The target was the phage gp6-like head-tail connector protein from Aerococcaceae.

Target sequence: MNYLTPIINAKQIAESQRYGEQELPFIERLVLGAQALLYNAGAFIPDNPLCKVVVEMIVAHWLENRDSMNFDMKNVYNLPIAIRAQISSLQFFCELEKGDPS

Starting binder: SRRLRELQREALKIQREDMKKQYKIALKRASEKAREKLQKKFDVVLDILRDVDNDEEEEEIIQELVRELMEIVQEDEEEQAEKKEEEEEEEEQ

Modelled complex:
């Protein structure tokens, strides 16, 4: 479980949301920030498709609300409910995976 | 934005499929005591997740139900782990 390695491609995010290459370092930081937030919440599952979508949703949220990342990182409950509901599911899935050896 | 809405719909579909998988796993590992509680709550969650256009109130209900599911599983697994720990201590004696 290495949350310091991006699980989604920042370049694809930039292309899909029409950001330039000059924004790539910022988007990369947002991806890692979202992954750290999920890891600290017990919700980071790097090979899980839902986890990848949630990281992209958080990044999209922060790109549209550039001042909210600092606030959201203090408390996962500051994120929109649509994202928080998914995080709750990832927390549950992560708990169940602890009982599944390799 | 349009991208965010697309992501939300995709997430709901994946969430439902993952919940169905985790439902089977959770029931298989559950003690008899916990099984009925889990079945009832899973059925409600999966029913709500059949719609991809849930409103905020439904999303809040999902969040709370999933939290309750996790508590049931954690308590059940802690009880099972305590029994296993006791068995290991007896074997060491």
């Amino acid at each position: 479980m290495n949350y310091l390695t991006p699980i989604i491609n920042a370049k694809q995010i930039a292309e899909s949301q029409r950001y330039g290459e000059q924004e790539l370092p910022f988007i990369e930081r947002l991806v890692l920030g979202a992954q750290a937030l999920l890891y600290n919440a017990g919700a980071f599952i790097p090979d899980n498709p839902l986890c990848k979508v949630v990281v992209e949703m958080i990044v999209a949220h922060w790109l549209e609300n550039r001042d909210s990342m600092n606030f959201d990182m203090k408390n996962v409950y500051n994120l929109p409910i649509a994202i928080r509901a998914q995080i709750s599911s990832l927390q549950f899935f992560c708990e169940l995976e602890k009982g599944d050896p390799s | 934005s349009r991208r965010l809405r697309e992501l939300q719909r995709e997430a709901l579909k994946i969430q439902r499929e993952d919940m169905k998988k985790q439902y089977k796993i959770a029931l298989k590992r559950a003690s008899e005591k916990a099984r009925e509680k889990l079945q009832k709550k899973f059925d409600v969650v999966l029913d709500i997740l059949r719609d991809v256009d849930n409103d905020e109130e439904e999303e809040e209900i999902i969040q709370e139900l999933v939290r309750e599911l996790m508590e049931i599983v954690q308590e059940d697994e802690e009880e099972q782990a305590e029994k296993k720990e006791e068995e290991e201590e007896e074997e060491e004696q």

None of these binders was made or tested; every structure and outcome below is a computed prediction.

## Candidate 1

With Leu12Tyr and Val73Ile, the binder was predicted to be looser than its parent, here the starting design. Tyr12 leaned more fully against target Gln86, but Ile73 kept Phe92 and lost Leu96. Binder Arg29 also lost its hydrogen bond to the Leu96 backbone, so a weaker hold there may have been the cost. Neither change was kept.

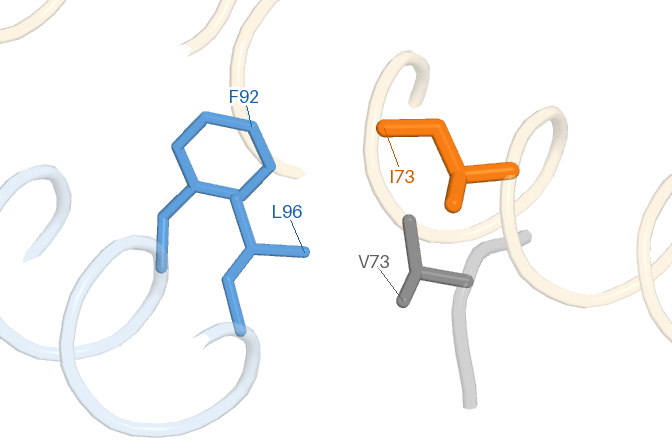
Val73Ile beside target Phe92 and Leu96, with the old side chain gray, the new one orange and target residues blue. Here and below, any dashes link polar atoms that lie close in one sampled model; a bond that most other predictions lack is treated as absent in the text.

## Candidate 2

Against the parent, Gln8Leu and Glu60Met were predicted to leave a far poorer binder, and were dropped. Gln8, in the first helix, had rested against target Met57 and Ala82, and Glu60, in the third, against Ile81. Greasier side chains might seem to suit those partners, but the candidate could not be placed reliably, leaving the cause unknown.

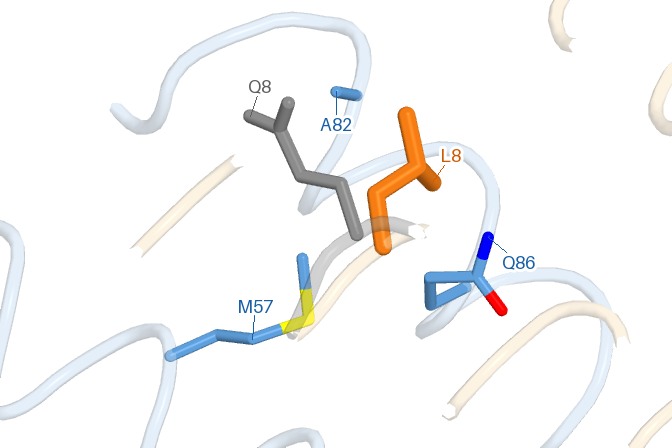
Gln8Leu with target Met57, Ala82 and Gln86.

## Candidate 3

For predicted binding, Arg3Gln with Glu10Trp was detrimental. Gln3 still met target Gln17 but, being neutral, gave up the salt bridge to target Glu56. Trp10 found no lasting partner, whereas Glu10 had lain against Val53. Either loss could have mattered, and the parent stayed.

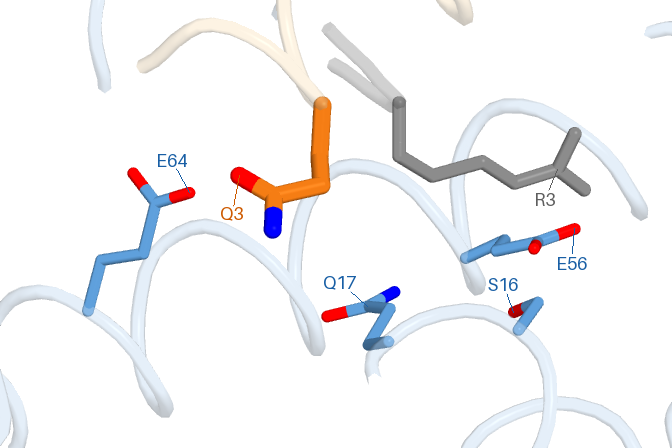
Arg3Gln with target Ser16, Gln17, Glu56 and Glu64.

## Candidate 4

Leu12Gln, Arg29Gln and Glu56Arg appeared detrimental to modelled binding and were discarded. Binder position 12 still grazed target Gln86, and binder position 56 still touched Ile81 despite its reversed charge. Gln29 kept only target Gly99, losing both packing and the backbone hydrogen bond at Leu96. Having no backbone bond here was a plausible weakness.

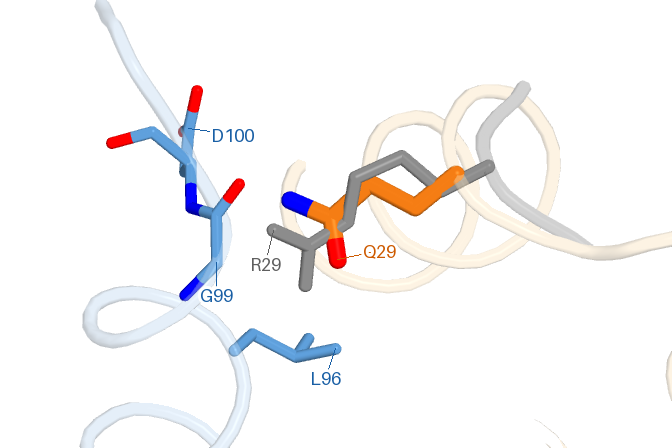
Arg29Gln with target Leu96, Gly99 and Asp100.

## Candidate 5

The Ala26Leu, Glu56Tyr and Gln74Met variant was severely impaired in predicted binding. In the parent, these positions had brushed target Leu96, touched Ile81 and touched Glu95, respectively. No trustworthy complex emerged to show what the more hydrophobic replacements did, and none was kept.

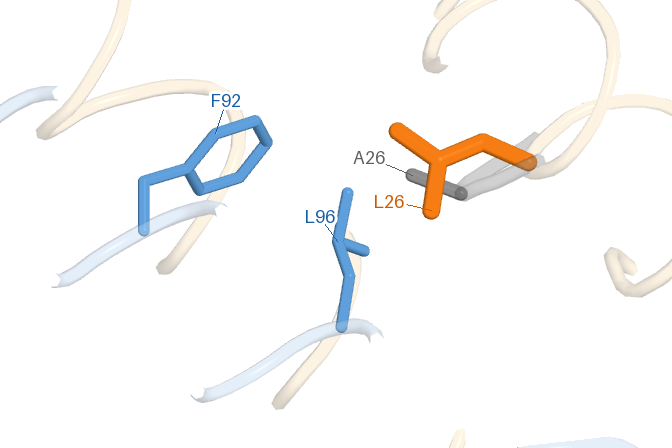
Ala26Leu with target Phe92 and Leu96.

## Candidate 6

With Arg29Asn and Leu69Met, the binder was predicted to be tighter than the parent. The shorter Asn29 left target Leu96 and hydrogen-bonded to the Gly99 backbone instead, suggesting that a backbone bond mattered more than arginine itself. Flexible, nonpolar Met69 preserved the contact with target Phe92, while binder Glu59 gained a hydrogen bond to Gln86. The changes could not be credited separately, and both entered the new parent.

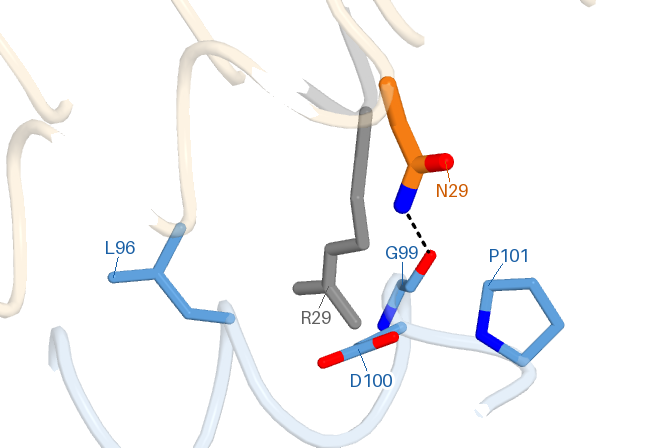
Arg29Asn with target Leu96, Gly99, Asp100 and Pro101.

## Candidate 7

Ile14Lys, Met70Val and Glu77Asp were predicted to leave a much poorer binder than the parent. Lys14 kept target Pro49 and Leu50 but brought a charge to that nonpolar patch, probably a poor match. Val70 added Leu96 to its Phe92 contact, and Asp77 grazed Gly99 where Glu77 had sat near the target's like-charged Glu95. Binder Asn29 also lost its backbone bond. The set was dropped.

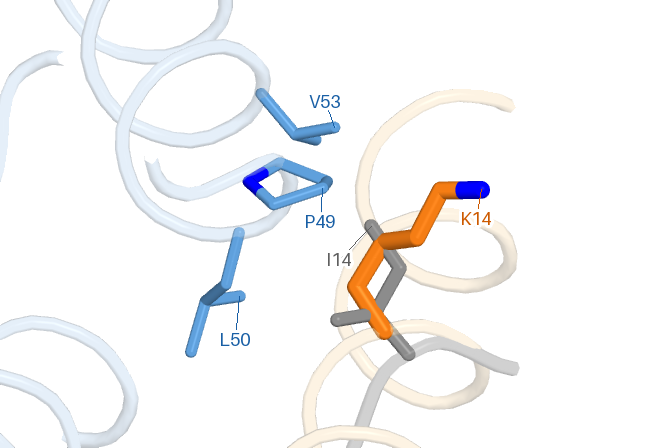
Ile14Lys with target Pro49, Leu50 and Val53.

## Candidate 8

For predicted binding, Arg3Leu, Glu10Gln and Met69Gln were strongly detrimental, and the parent stood. Leucine could not replace the Arg3 salt bridge to target Glu56, Gln10 removed a charge beside Val53, and Gln69 made a partner of Phe92 polar. Without a dependable model of the complex, these remained only possible causes.

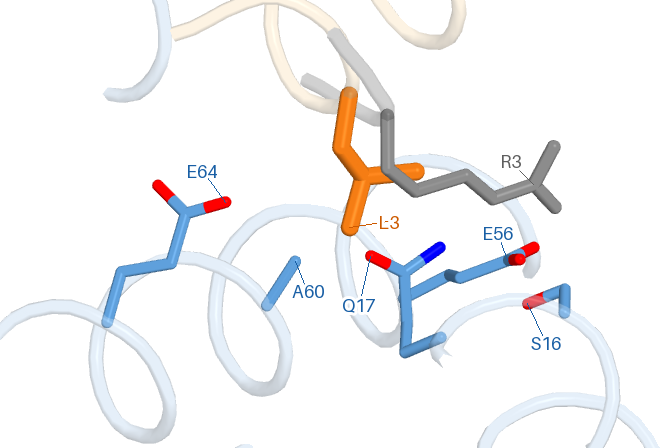
Arg3Leu with target Ser16, Gln17, Glu56, Ala60 and Glu64.

## Candidate 9

Ser1Tyr, Leu7Val and Ile25Met appeared very detrimental to computed binding and were set aside. Ser1 had hydrogen-bonded to target Glu64, Leu7 had spanned Val53, Glu56 and Met57, and Ile25 had met Leu96. Valine may have been too short for that span, although the candidate's placement was too uncertain to tell.

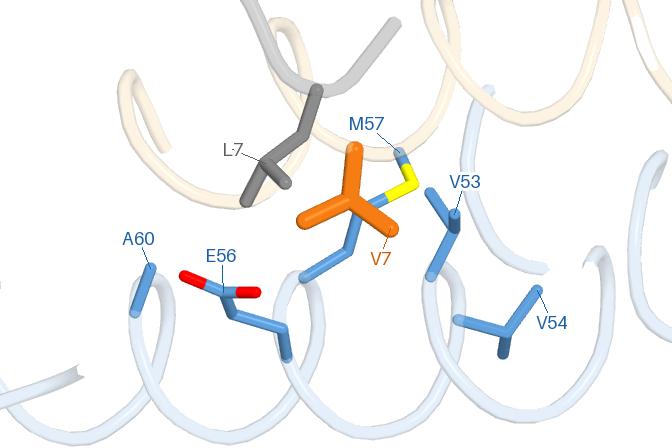
Leu7Val laid onto the parent's pose, with target Val53, Val54, Glu56, Met57 and Ala60.

## Candidate 10

The Arg3Leu, Leu7Ala and Gln63Thr variant was heavily impaired in predicted binding. Leu3 touched target Gln17 and Ala60 but had no salt bridge to target Glu56. Ala7 retained only Met57, while Thr63 kept the Ala85 contact of Gln63. The thinner interface at the start of the first helix seemed the likeliest cause, and nothing was carried forward.

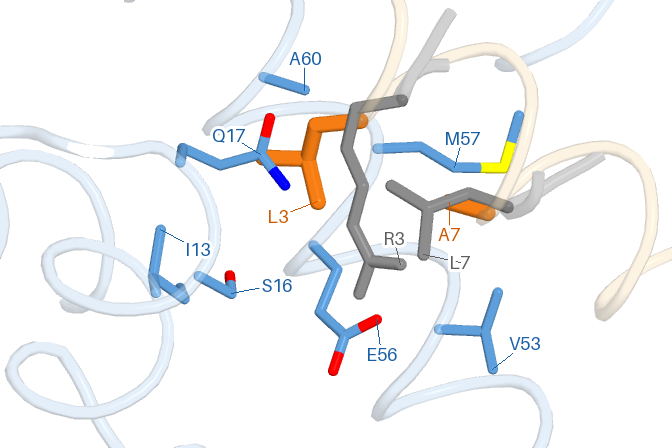
Arg3Leu and Leu7Ala with target Ile13, Ser16, Gln17, Val53, Glu56, Met57 and Ala60.

## Candidate 11

With Asn29Lys, Glu59Ile and Arg67Glu, the binder was predicted to be tighter than the parent. Lys29 moved the backbone hydrogen bond from target Gly99 back to Leu96, while still touching Gly99. Ile59 traded a hydrogen bond to Gln86 for hydrophobic contact with target Ile81, a plausible gain. Glu67 only skimmed Ser88, where Arg67 had no lasting partner. All three entered the new parent, their separate effects unresolved.

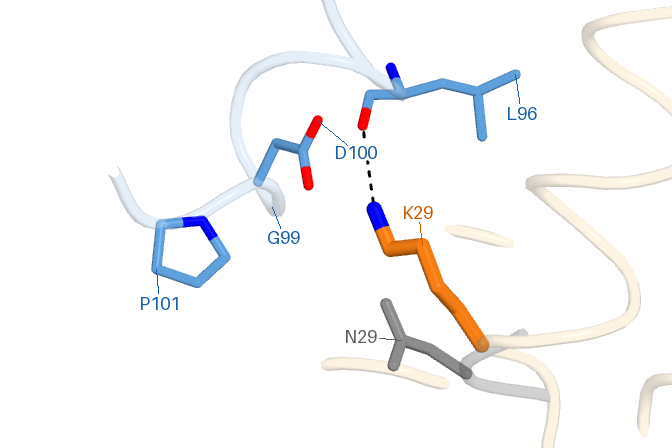
Asn29Lys with target Leu96, Gly99, Asp100 and Pro101.

## Candidate 12

Ser1Lys, Gln8Tyr and Gln63Ser were predicted to leave a far poorer binder, so the parent was retained. Lys1 exchanged the hydrogen bond to target Glu64 for contact with Tyr19, and Tyr8 met the same Met57 and Ala82 as Gln8. The short Ser63 hardly reached Ala85 and lost the hydrogen bond to Ser88. Binder Arg3 also lost its salt bridge and sat near target Arg18, so several polar losses may have added up.

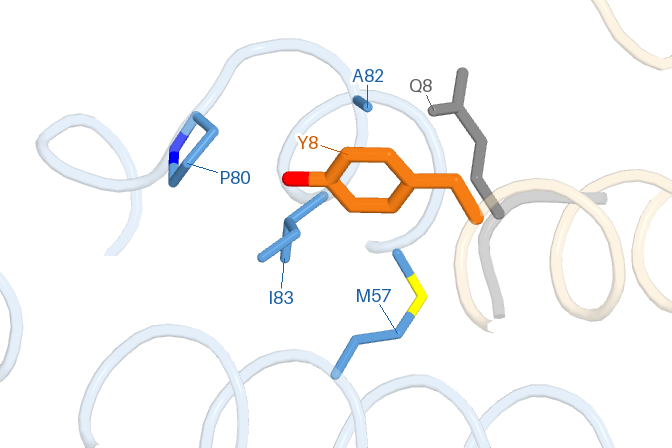
Gln8Tyr with target Met57, Pro80, Ala82 and Ile83.

## Candidate 13

For predicted binding, Leu7Gln with Ile59Leu was detrimental, and neither was kept. Gln7 held target Met57 but released Val53 and Glu56, and neighboring binder Arg3 lost its salt bridge. Leu59 shifted from target Ile81 to Ala82 and Ala85. Alongside the valine and alanine candidates, this suggested that position 7 needed both leucine's reach and its hydrophobicity.

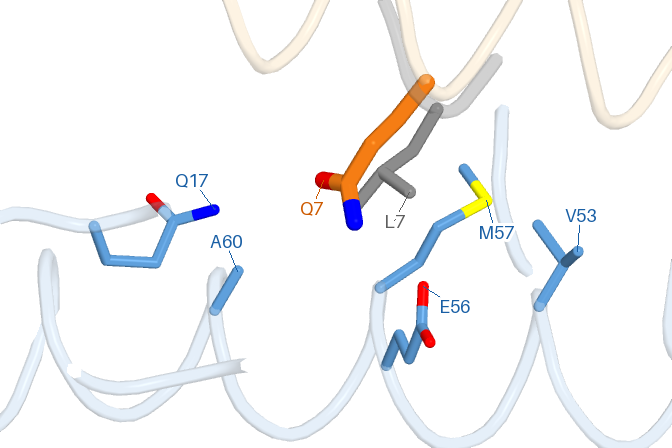
Leu7Gln with target Gln17, Val53, Glu56, Met57 and Ala60.

## Candidate 14

Ile14Leu, Gln22Leu and Gln80Arg appeared beneficial to modelled binding, and together made the new parent. Leu14 added target Val53 to the existing Pro49 and Leu50 contacts. Leu22 added Phe92 to Phe93 and Leu96, replacing a polar amide on a strongly hydrophobic surface. Position 80 had no stable target contact either way, so the leucines were the likelier contributors, though neither was isolated.

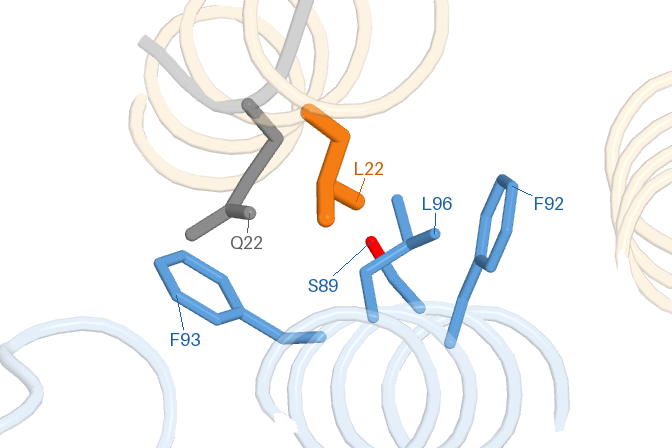
Gln22Leu with target Ser89, Phe92, Phe93 and Leu96.

## Candidate 15

The Ser1Val, Gln63Tyr and Glu77Tyr variant was impaired in predicted binding and was dropped. Val1 could not keep the side-chain hydrogen bond to target Glu64. Tyr63 covered Ile81, Arg84, Ala85 and Ser88 but lost glutamine's hydrogen bonds to Ser88 and the Ala85 backbone. Previously unengaged position 77 now reached target Gly99, Asp100 and Pro101. The added surface apparently did not repay the lost bonds.

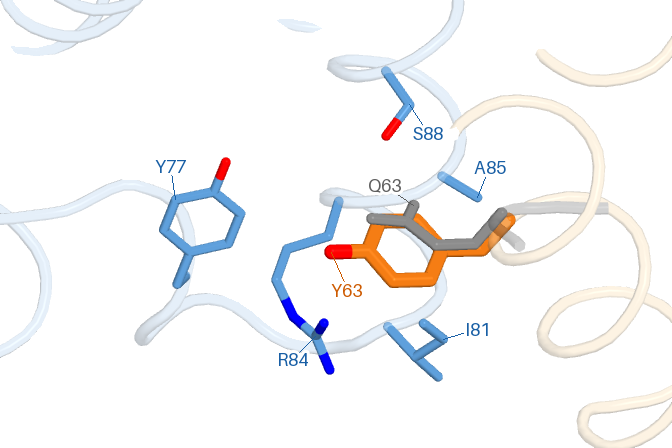
Gln63Tyr with target Tyr77, Ile81, Arg84, Ala85 and Ser88.

## Candidate 16

With Ser1Tyr, Leu22Trp and Glu77Asp, the binder was predicted to be much looser, and the parent stayed. Tyr1 lay against target Arg18 instead of bonding to Glu64, and Asp77 brought a negative charge near Glu95. Trp22 kept target Phe93 and Leu96 but swapped Phe92 for Glu97. Binder Lys21 and Ile25 lost their contacts with this patch, suggesting that the large ring crowded it.

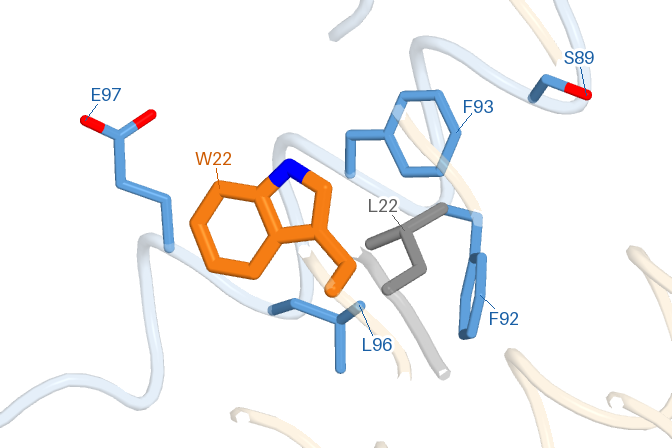
Leu22Trp with target Ser89, Phe92, Phe93, Leu96 and Glu97.

## Candidate 17

Against the parent, Arg2Lys, Gln63Gly and Glu77Lys were predicted to leave a poorer binder, and were not kept. Position 2 remained without a regular partner, while Lys77 gained a salt bridge to target Glu95. Gly63 surrendered glutamine's contacts with target Ile81, Ala85 and Ser88, hydrogen bonds included. That loss, perhaps with glycine's tendency to weaken helices, probably outweighed the new charge pair.

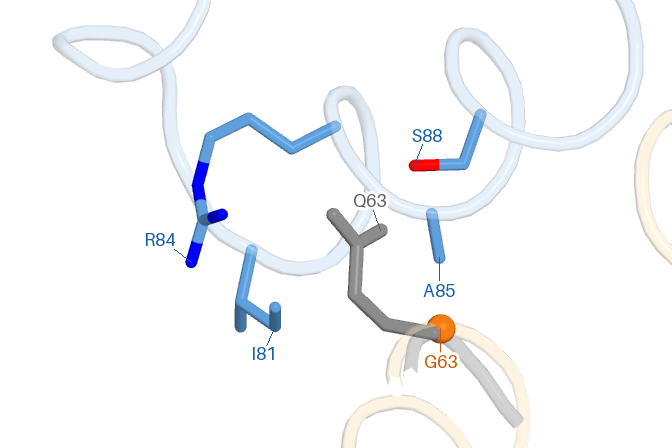
Gln63Gly with target Ile81, Arg84, Ala85 and Ser88.

## The resulting design

Candidate 14 was the best overall, with a confidently modelled interface and far better predicted binding than the start. It carried Ile14Leu, Gln22Leu, Arg29Lys, Glu59Ile, Arg67Glu, Leu69Met and Gln80Arg.

Final binder: SRRLRELQREALKLQREDMKKLYKIALKKASEKAREKLQKKFDVVLDILRDVDNDEEEIEIIQELVEEMMEIVQEDEEERAEKKEEEEEEEEQ

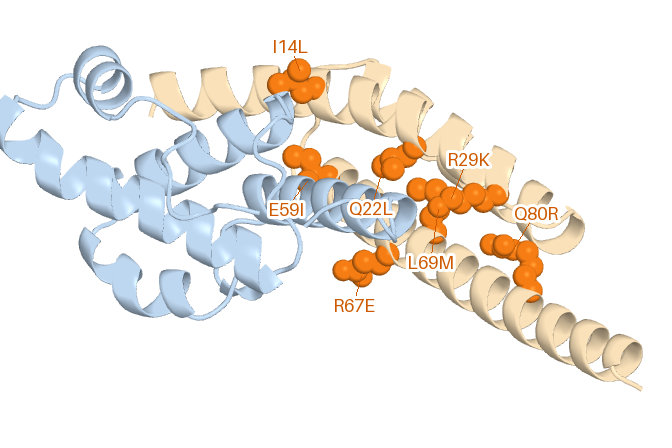
The final complex, with the target pale blue, the binder pale orange and side chains that differ from the start as orange spheres.

## What the predictions favored

The predictions favored medium-sized hydrophobic side chains along the binder's first and third helices. Binder Leu4, Leu7 and Leu14 covered the target surface around Pro49, Leu50, Val53 and Met57. Leu22, Ile25, Val66, Met69, Met70 and Val73, joined by Phe42 from the second helix, gathered around target Phe92, Phe93 and Leu96. Binder Ile59 met target Ile81.

The favored polar residues were binder Ser1 bonding to target Glu64, Arg3 pairing with target Glu56, and Gln63 reaching Ser88 and the Ala85 backbone. Position 29 did best with a donor to the target backbone, such as lysine at Leu96 or asparagine at Gly99. Binder Gln15 and Asp18, never varied, bonded to target Gln86 and Asn48.

The predictions disfavored replacing binder Ser1, Arg3, Gln8 or Gln63, a smaller or polar residue at 7, lysine at 14, tryptophan at 22 and aspartate at 77. Every candidate combined changes, so these preferences were inferences about individual positions, firmest where different substitutions pointed the same way.